# Minibinder design against a Kyrpidia DUF86 domain-containing protein

The target was a DUF86 domain-containing protein from Kyrpidia.

Target sequence: MEKYRLVAQRLLELSDTCLEALEHIQKGLNEGNVESTAYLFADVVEAVHSMDEALKPFLPRLTYADRLESYMLAIWNTIESMVDFYEHRNDLGLVFHLEDKLLPDYKLWKDQIDKVLQPYTVC

Starting binder sequence: DRFRRRLIAEQLELLEEMAEISPRMRRFAEAMRRVIEERQRLAESGRATLRRLLRLVERYRAASRAEQ

Predicted starting complex, target first:
Amino acid sequence: MEKYRLVAQRLLELSDTCLEALEHIQKGLNEGNVESTAYLFADVVEAVHSMDEALKPFLPRLTYADRLESYMLAIWNTIESMVDFYEHRNDLGLVFHLEDKLLPDYKLWKDQIDKVLQPYTVC
Amino acid sequence: DRFRRRLIAEQLELLEEMAEISPRMRRFAEAMRRVIEERQRLAESGRATLRRLLRLVERYRAASRAEQ
Repeated sequence: MEKYRLVAQRLLELSDTCLEALEHIQKGLNEGNVESTAYLFADVVEAVHSMDEALKPFLPRLTYADRLESYMLAIWNTIESMVDFYEHRNDLGLVFHLEDKLLPDYKLWKDQIDKVLQPYTVC
Repeated sequence: DRFRRRLIAEQLELLEEMAEISPRMRRFAEAMRRVIEERQRLAESGRATLRRLLRLVERYRAASRAEQ
């Protein structure tokens, strides 16, 4: 249980930083700085992958596992679309999908992991 | 740029703790650390990096499902 506590602590810390990163990308896209946001978005994709994997040992113990898995699937689907939009230089698609899909779904996912994982970080 | 360093450092800290959970998690953590280090080394454009990274992630996720 101690090693699960440490993973939960690091996961929650990273999840906070990823939200800040997504909000920073949002600002950059709205200012027209698309290329510079791609570097940070790649870091976010890596981080999301790590957090997705880190959460898996917890899922058998959680009553909200199906909900968390659904949010994560939606996040990956939107990430795939945004990578296509970066590749094809569709700046409006990037802004729309970040603001209308990725940020809302990430916030729903993060709100849920905050509730289910924060008890593991005590003691 | 300072922001990216913080994000990367926190990710590496998570991977380090994940490696203590199981052999499967250790293999994932070691693979992801190599991905992070290689991407930093190559200094490629952000757009070109994204497609390659997503394909790598999709391969890991597919392999993970096959292992159950």

All structures and outcomes here reflect how a predictive model saw the interface, and none was measured in a lab.

## Round 1: p.Met18Asp

The mutation p.Met18Asp, in the binder's first helix, brought a large predicted loss, and the starting binder remained the working design. Met18 had rested against target Glu53 and Ala54, whereas the variant could not be placed reliably. Aspartate probably fitted poorly because it replaced a long nonpolar side chain with a short, negative one beside an acidic target residue.

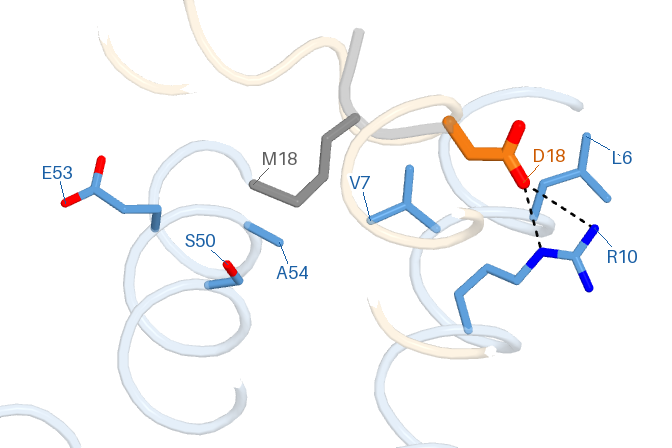
The site of p.Met18Asp near target Ser50, Glu53 and Ala54, with the old side chain gray, the new one orange and target residues blue. Dashes in these pictures mark polar contacts in a single prediction; the text goes by what most predictions agree on, which may be fewer bonds.

## Round 2: p.Ile21Val and p.Arg39Val

With p.Ile21Val in helix 1 and p.Arg39Val in helix 2, predicted affinity was about the same, and neither was kept. Val21 still met target Lys3 and Tyr4 but fell short of Val7 and Pro57. Val39 gave up the arginine's salt bridges to target Asp43 and Glu46, only grazing the latter. In this combination, those bridges appeared dispensable.

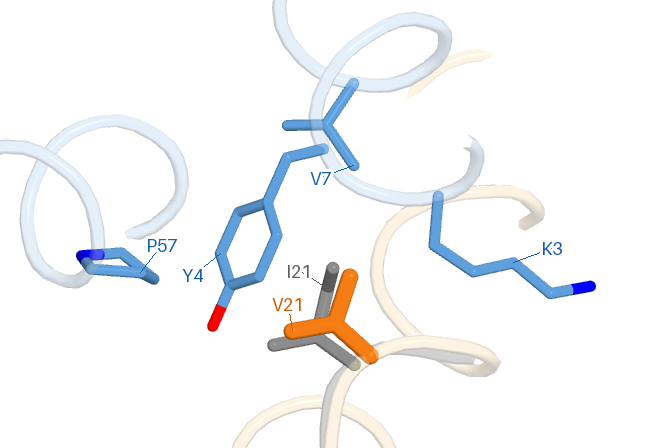
Binder p.Ile21Val beside target Lys3, Tyr4, Val7 and Pro57.

## Round 3: p.Leu7Arg and p.Gly46Asp

Combining p.Leu7Arg in helix 1 with p.Gly46Asp in the loop before helix 3 made predicted binding much weaker, so both were discarded. Leu7 had packed against target Thr17, Cys18 and Asp43, while Gly46 had skimmed Glu35, Ala38 and Tyr39. No dependable bound arrangement emerged. Arginine may have been too long and polar for the leucine's site, or aspartate may have strained the loop or repelled target Glu35.

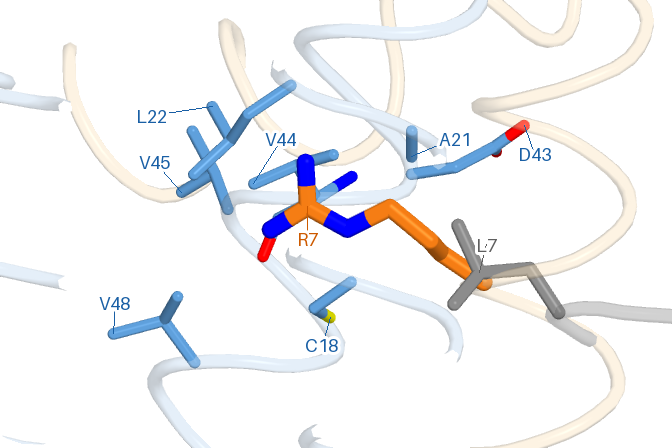
Binder p.Leu7Arg, with the variant laid onto the earlier pose, near target Cys18, Ala21, Asp43 and Val44.

## Round 4: p.Ile21Met and p.Glu58Leu

The pair p.Ile21Met and p.Glu58Leu left predicted affinity essentially level and was not adopted. Met21 retained target Tyr4, Val7 and Pro57 but lost Lys3. In helix 3, Glu58 had sat near the like charge of target Glu80, and Leu58 packed against that residue instead. Removing an apparent repulsion gave no net benefit here.

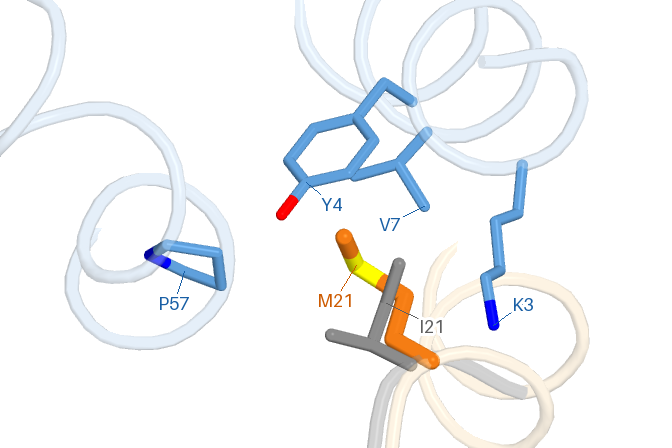
Binder p.Ile21Met with target Lys3, Tyr4, Val7 and Pro57.

## Round 5: p.Glu13Val and p.Leu14Phe

Predicted binding held steady with p.Glu13Val and p.Leu14Phe, both in helix 1, and the working design stayed as it was. Val13 exchanged a salt bridge to target Arg10 for packing, and removed a negative charge near the target's own Glu13. Phe14 kept the leucine's contacts with target Arg10, Leu11, Ser50, Met51 and Ala54, and added Val7 and Leu14. This largely nonpolar patch evidently had room for a ring.

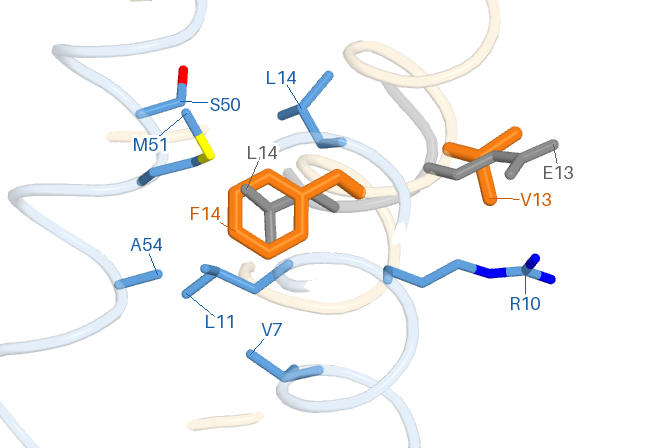
Binder p.Leu14Phe and p.Glu13Val among target Val7, Arg10, Leu11, Leu14 and Met51.

## Round 6: p.Met25Leu and p.Phe28Ile

In helix 2, p.Met25Leu and p.Phe28Ile made no appreciable difference to predicted affinity and were set aside. Leu25 lay on target Pro57 as methionine had. Ile28 kept target Glu53 but lost the ring's contacts with His49 and Ser50. Binder Met32 picked up both while leaving target Glu46, which may have compensated.

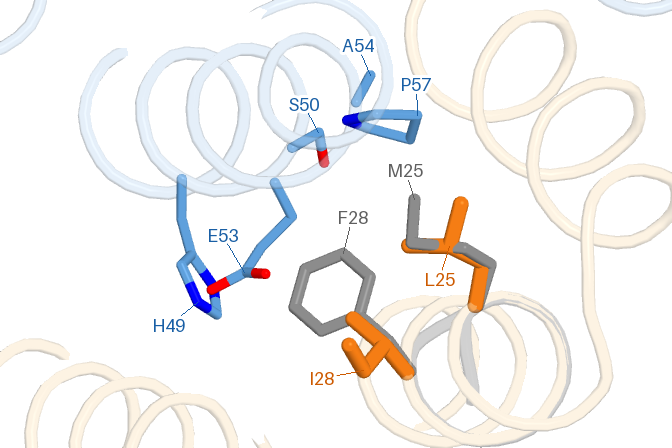
Binder p.Phe28Ile and p.Met25Leu facing target His49, Ser50, Glu53 and Pro57.

## Round 7: p.Leu12Tyr and p.Met25Gly

Introducing p.Leu12Tyr and p.Met25Gly produced neither a predicted gain nor a loss, and neither went forward. Position 12, in helix 1, had no lasting contact with the target as leucine or tyrosine. Glycine at 25 gave up the packing on target Pro57, suggesting that this contact contributed little.

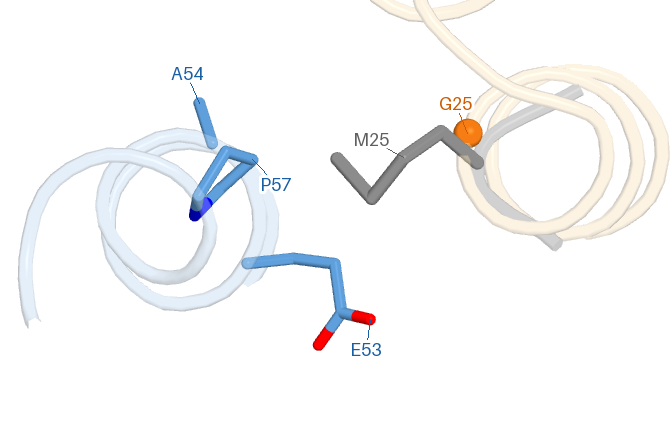
Binder p.Met25Gly opposite target Glu53, Ala54 and Pro57.

## Round 8: p.Leu14Tyr and p.Glu17Leu

Predicted affinity decreased sharply with p.Leu14Tyr and p.Glu17Leu in helix 1, and the pair was dropped. Tyr14 kept the leucine's partners, reached target Leu14 and hydrogen-bonded to the backbone of target Ser50. Leu17 retained target Leu6 but traded Val7 for Arg10, while binder Gln11 stopped packing on target Leu14 and Ser50.

Since phenylalanine had been tolerated at 14, ring size alone seemed an unlikely cause. Burying a hydroxyl or losing the charge at 17 could have been costly, but the two were not separated.

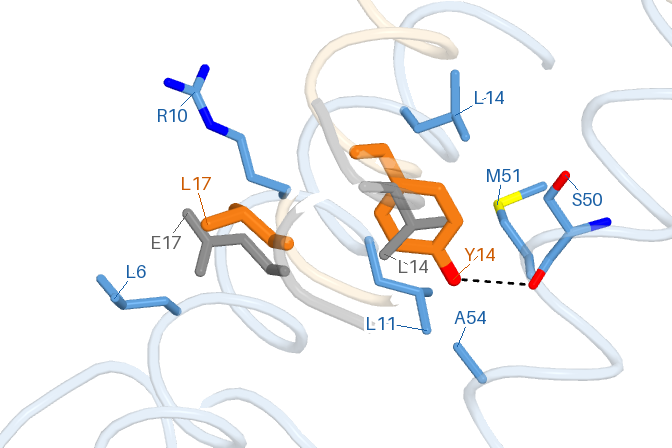
Binder p.Leu14Tyr and p.Glu17Leu near target Leu6, Arg10, Leu11, Ser50 and Met51.

## Round 9: p.Ile21Leu

The single mutation p.Ile21Leu left predicted binding comparable to the working design's and was not retained. Leucine met the same target residues as isoleucine: Lys3, Tyr4, Val7 and Pro57. Together with the valine and methionine variants, this suggested a site that accepted nonpolar side chains of several shapes.

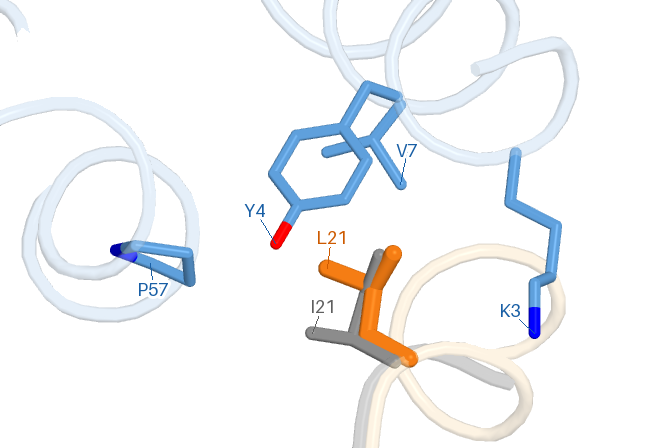
Binder p.Ile21Leu against target Lys3, Tyr4, Val7 and Pro57.

## Round 10: p.Glu20Gln

After p.Glu20Gln in helix 1, predicted affinity was effectively unchanged, so glutamate stayed. Glu20 had only brushed target Lys3, whereas Gln20 packed against it and formed a hydrogen bond involving the backbone. Such contacts at the rim compete with water, which may explain why they added so little.

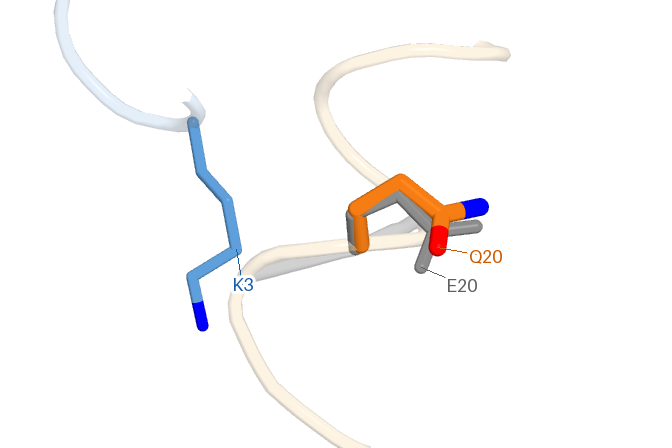
Binder p.Glu20Gln next to target Lys3.

## Round 11: p.Arg6Leu

The helix 1 mutation p.Arg6Leu had a neutral predicted effect and was not carried forward. Arg6 had made a hydrogen bond to target Thr17 and a salt bridge to target Glu20, while Leu6 simply packed on Thr17. Either the polar contacts were worth little or nonpolar packing made up for them.

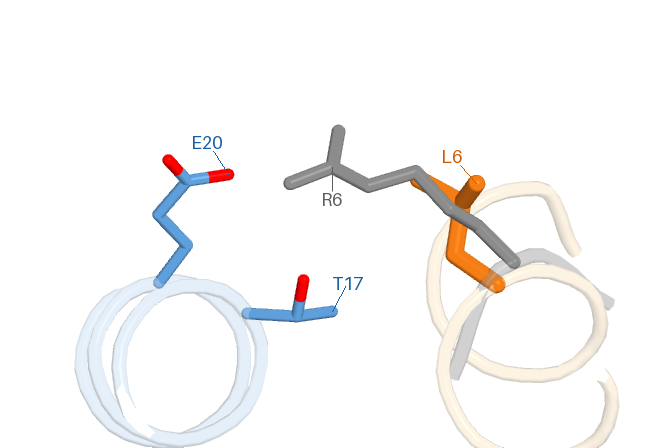
Binder p.Arg6Leu beside target Thr17 and Glu20.

## Round 12: p.Arg4Lys

With p.Arg4Lys near the start of helix 1, predicted binding was about as strong as before, and the working design kept its arginine. Lysine reproduced both the packing on target Tyr39 and the salt bridge to target Asp43. Either long, positively charged side chain appeared to serve.

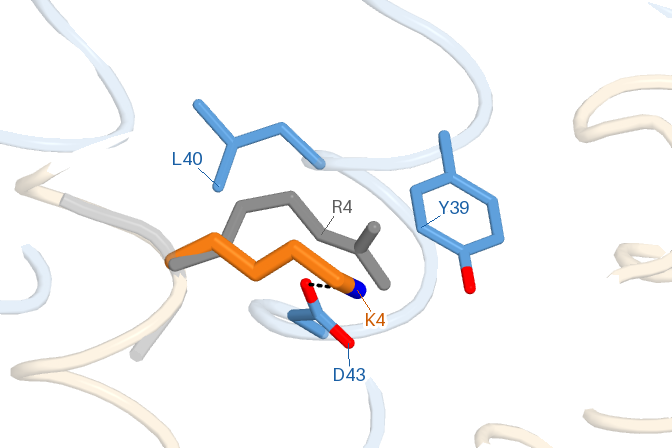
Binder p.Arg4Lys with target Tyr39, Leu40 and Asp43.

## Round 13: p.Phe3Gln and p.Glu44Leu

Together, p.Phe3Gln in helix 1 and p.Glu44Leu in the loop before helix 3 gave a predicted gain, and this variant became the working design. Phe3 had packed on target Thr17, Glu20 and Ala21, whereas Gln3 lay against Glu20, His24 and Leu40. Position 44 only grazed target Tyr39 with either residue. Binder Arg4 also gained target Leu40, and binder Leu7 gained Ala47.

Glutamine may have suited this partly polar edge, or removing a negative charge may have helped near an acidic surface. Neither mutation was tested alone.

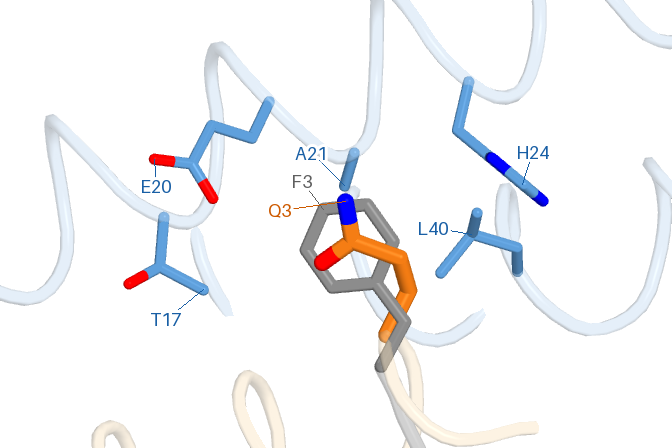
Binder p.Phe3Gln among target Thr17, Glu20, Ala21, His24 and Leu40.

## Round 14: p.Leu50Phe and p.Arg61His

Predicted affinity was lower with p.Leu50Phe and p.Arg61His in helix 3, and both were rejected. Phe50 kept target Phe41, Ala42, Val83 and Tyr86 and added Ala38, while His61 packed on target Trp76 as arginine had. Binder Arg51 lost its contact with target Val83. The larger ring may have crowded its neighbor, or the charge at 61 may have mattered, but the contacts did not settle this.

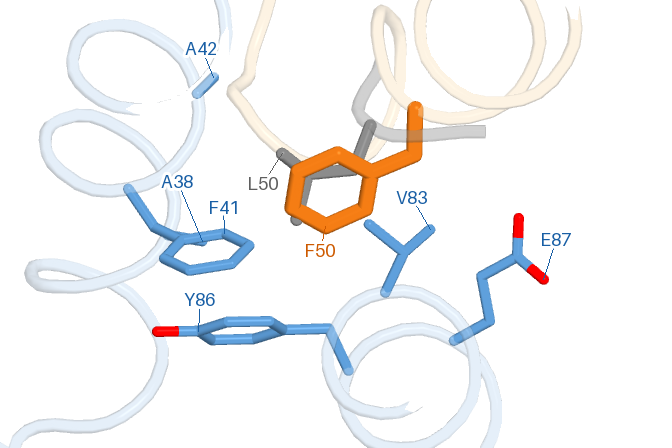
Binder p.Leu50Phe against target Ala38, Phe41, Ala42, Val83 and Tyr86.

## Round 15: p.Glu17Asp

The mutation p.Glu17Asp did not noticeably move predicted affinity and was not kept. The shorter acid stayed on target Leu6, left Val7 and formed a salt bridge with Arg10, while binder Met18 took up the Val7 contact. This was compatible with a preference for negative charge at 17, without establishing one.

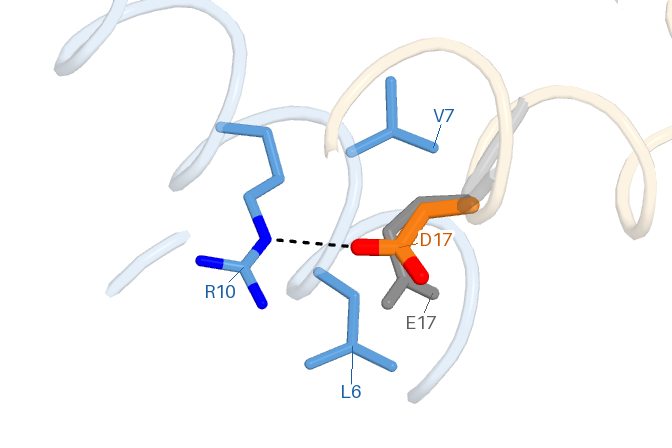
Binder p.Glu17Asp near target Leu6, Val7 and Arg10.

## Round 16: p.Leu7Gly

With p.Leu7Gly, predicted affinity was far lower, so leucine stayed. In the working design, Leu7 had filled a site lined by target Thr17, Cys18, Asp43, Val44 and Ala47. Gly7 made only glancing contact with target Leu14 and Thr17, and binder Gln3 and Arg4 lost packing too. Glycine probably left a cavity and may have loosened the helix. Read alongside round 3, this pointed to a need for nonpolar bulk here.

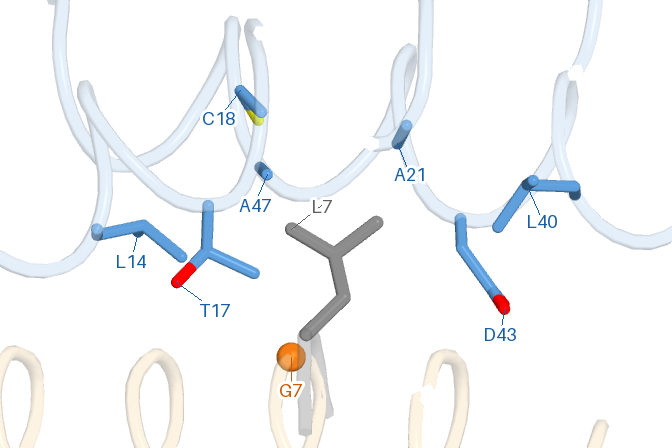
Binder p.Leu7Gly facing target Leu14, Thr17, Cys18, Asp43 and Ala47.

## Round 17: p.Ser45Gly

With p.Ser45Gly in the loop before helix 3, predicted affinity increased, and the mutation joined the working design. Ser45 had skimmed target Glu35 and Tyr39, and Gly45 skimmed only Tyr39. The new contacts lay elsewhere: binder Arg47 made a backbone hydrogen bond with target Glu35, while binder Met25 packed on target Glu53 and binder Ser64 hydrogen-bonded to it. Glycine allows backbone angles that other residues disfavor, so it may have let the turn and adjoining helices settle better.

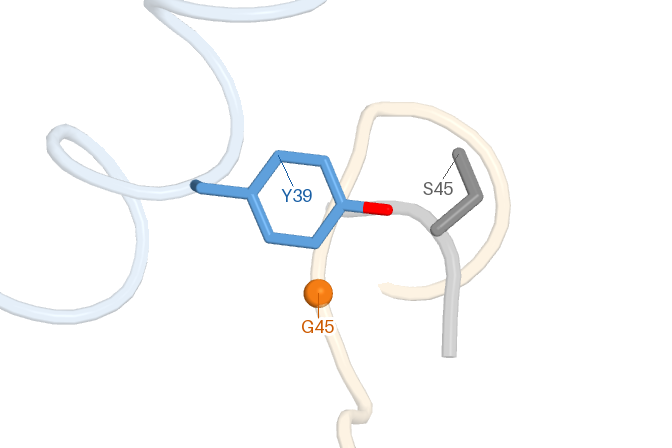
Binder p.Ser45Gly near target Tyr39, with the old binder laid onto the new pose.

## Round 18: p.Arg39Asn

The mutation p.Arg39Asn made predicted binding weaker and was discarded. Arg39 had packed on target Ala42 and Glu46 and formed salt bridges with Asp43 and Glu46, whereas Asn39 offered only a hydrogen bond to Glu46. The recently gained contacts of binder Met25 and Arg47 also disappeared.

Lost charge alone was an incomplete explanation, because valine had been tolerated in round 2, albeit with another mutation and in the starting binder. Asparagine may have suited the helix poorly, or the newer pose may have depended more on arginine.

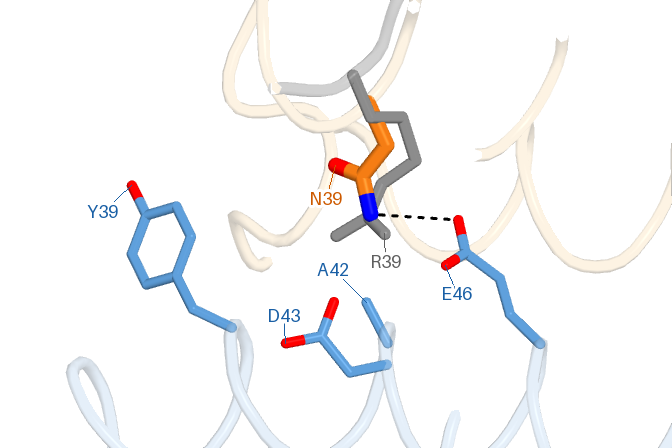
Binder p.Arg39Asn opposite target Tyr39, Ala42, Asp43 and Glu46.

## Round 19: p.Arg6Lys and p.Arg39Asn

Pairing p.Arg6Lys with p.Arg39Asn resulted in a predicted loss against the working design, and neither was adopted. Lys6 preserved the packing on target Thr17 and the salt bridge to target Glu20. Asn39 again replaced the arginine's salt bridges with a hydrogen bond to target Glu46, and the same Met25 and Arg47 contacts vanished from the binder. Given round 18, asparagine was the likely cause.

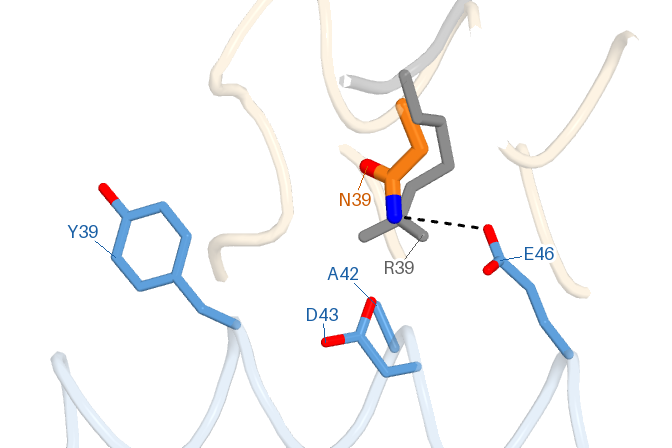
Binder p.Arg39Asn in the double mutant, with target Tyr39, Ala42, Asp43 and Glu46.

## Final design

The best design came from round 17 and carried p.Phe3Gln, p.Glu44Leu and p.Ser45Gly. Its interface was modelled with confidence, and its predicted affinity was higher than the starting binder's.

Final binder sequence: DRQRRRLIAEQLELLEEMAEISPRMRRFAEAMRRVIEERQRLALGGRATLRRLLRLVERYRAASRAEQ

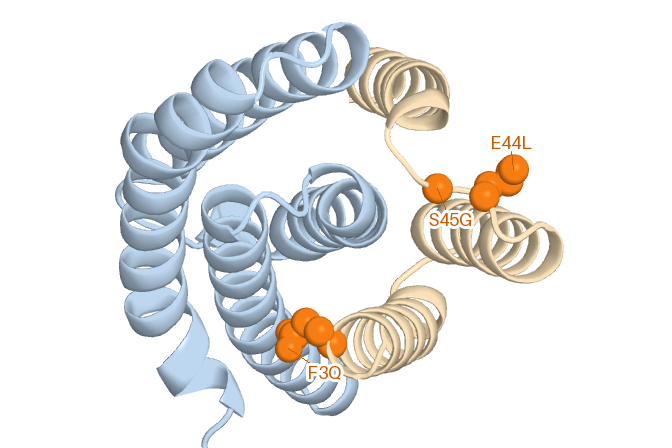
The final complex, with the target pale blue, the binder pale orange and the side chains that differ from the start as orange spheres.

## What the target wanted from a binder

The predictions favored nonpolar side chains along helix 1: leucine at 7 against target Cys18, Val44 and Ala47, leucine or phenylalanine at 14 against Leu11 and Met51, and methionine at 18 against Glu53 and Ala54. They also favored arginine at 39, facing target Asp43 and Glu46, glycine at 45, and Gln3 together with Leu44. Binder positions 4, 6, 20, 21 and 25 tolerated substitution.

In helix 3, Leu50 packed on target Phe41, Val83 and Tyr86, and Arg61 on His49 and Trp76. Binder Gln11 hydrogen-bonded to target Glu46 and Ser50, Arg47 and Arg51 paired with target acids, and Leu53, Leu54 and Val57 extended the nonpolar face, although these six were never mutated.

The predictions argued against aspartate at 18, glycine at 7 and asparagine at 39, and against the pairs Arg7 with Asp46, Tyr14 with Leu17, and Phe50 with His61. Extra contacts alone did not reliably strengthen predicted binding, and the gains came from changes at the edge of the interface and in the loop, with the central packing left intact.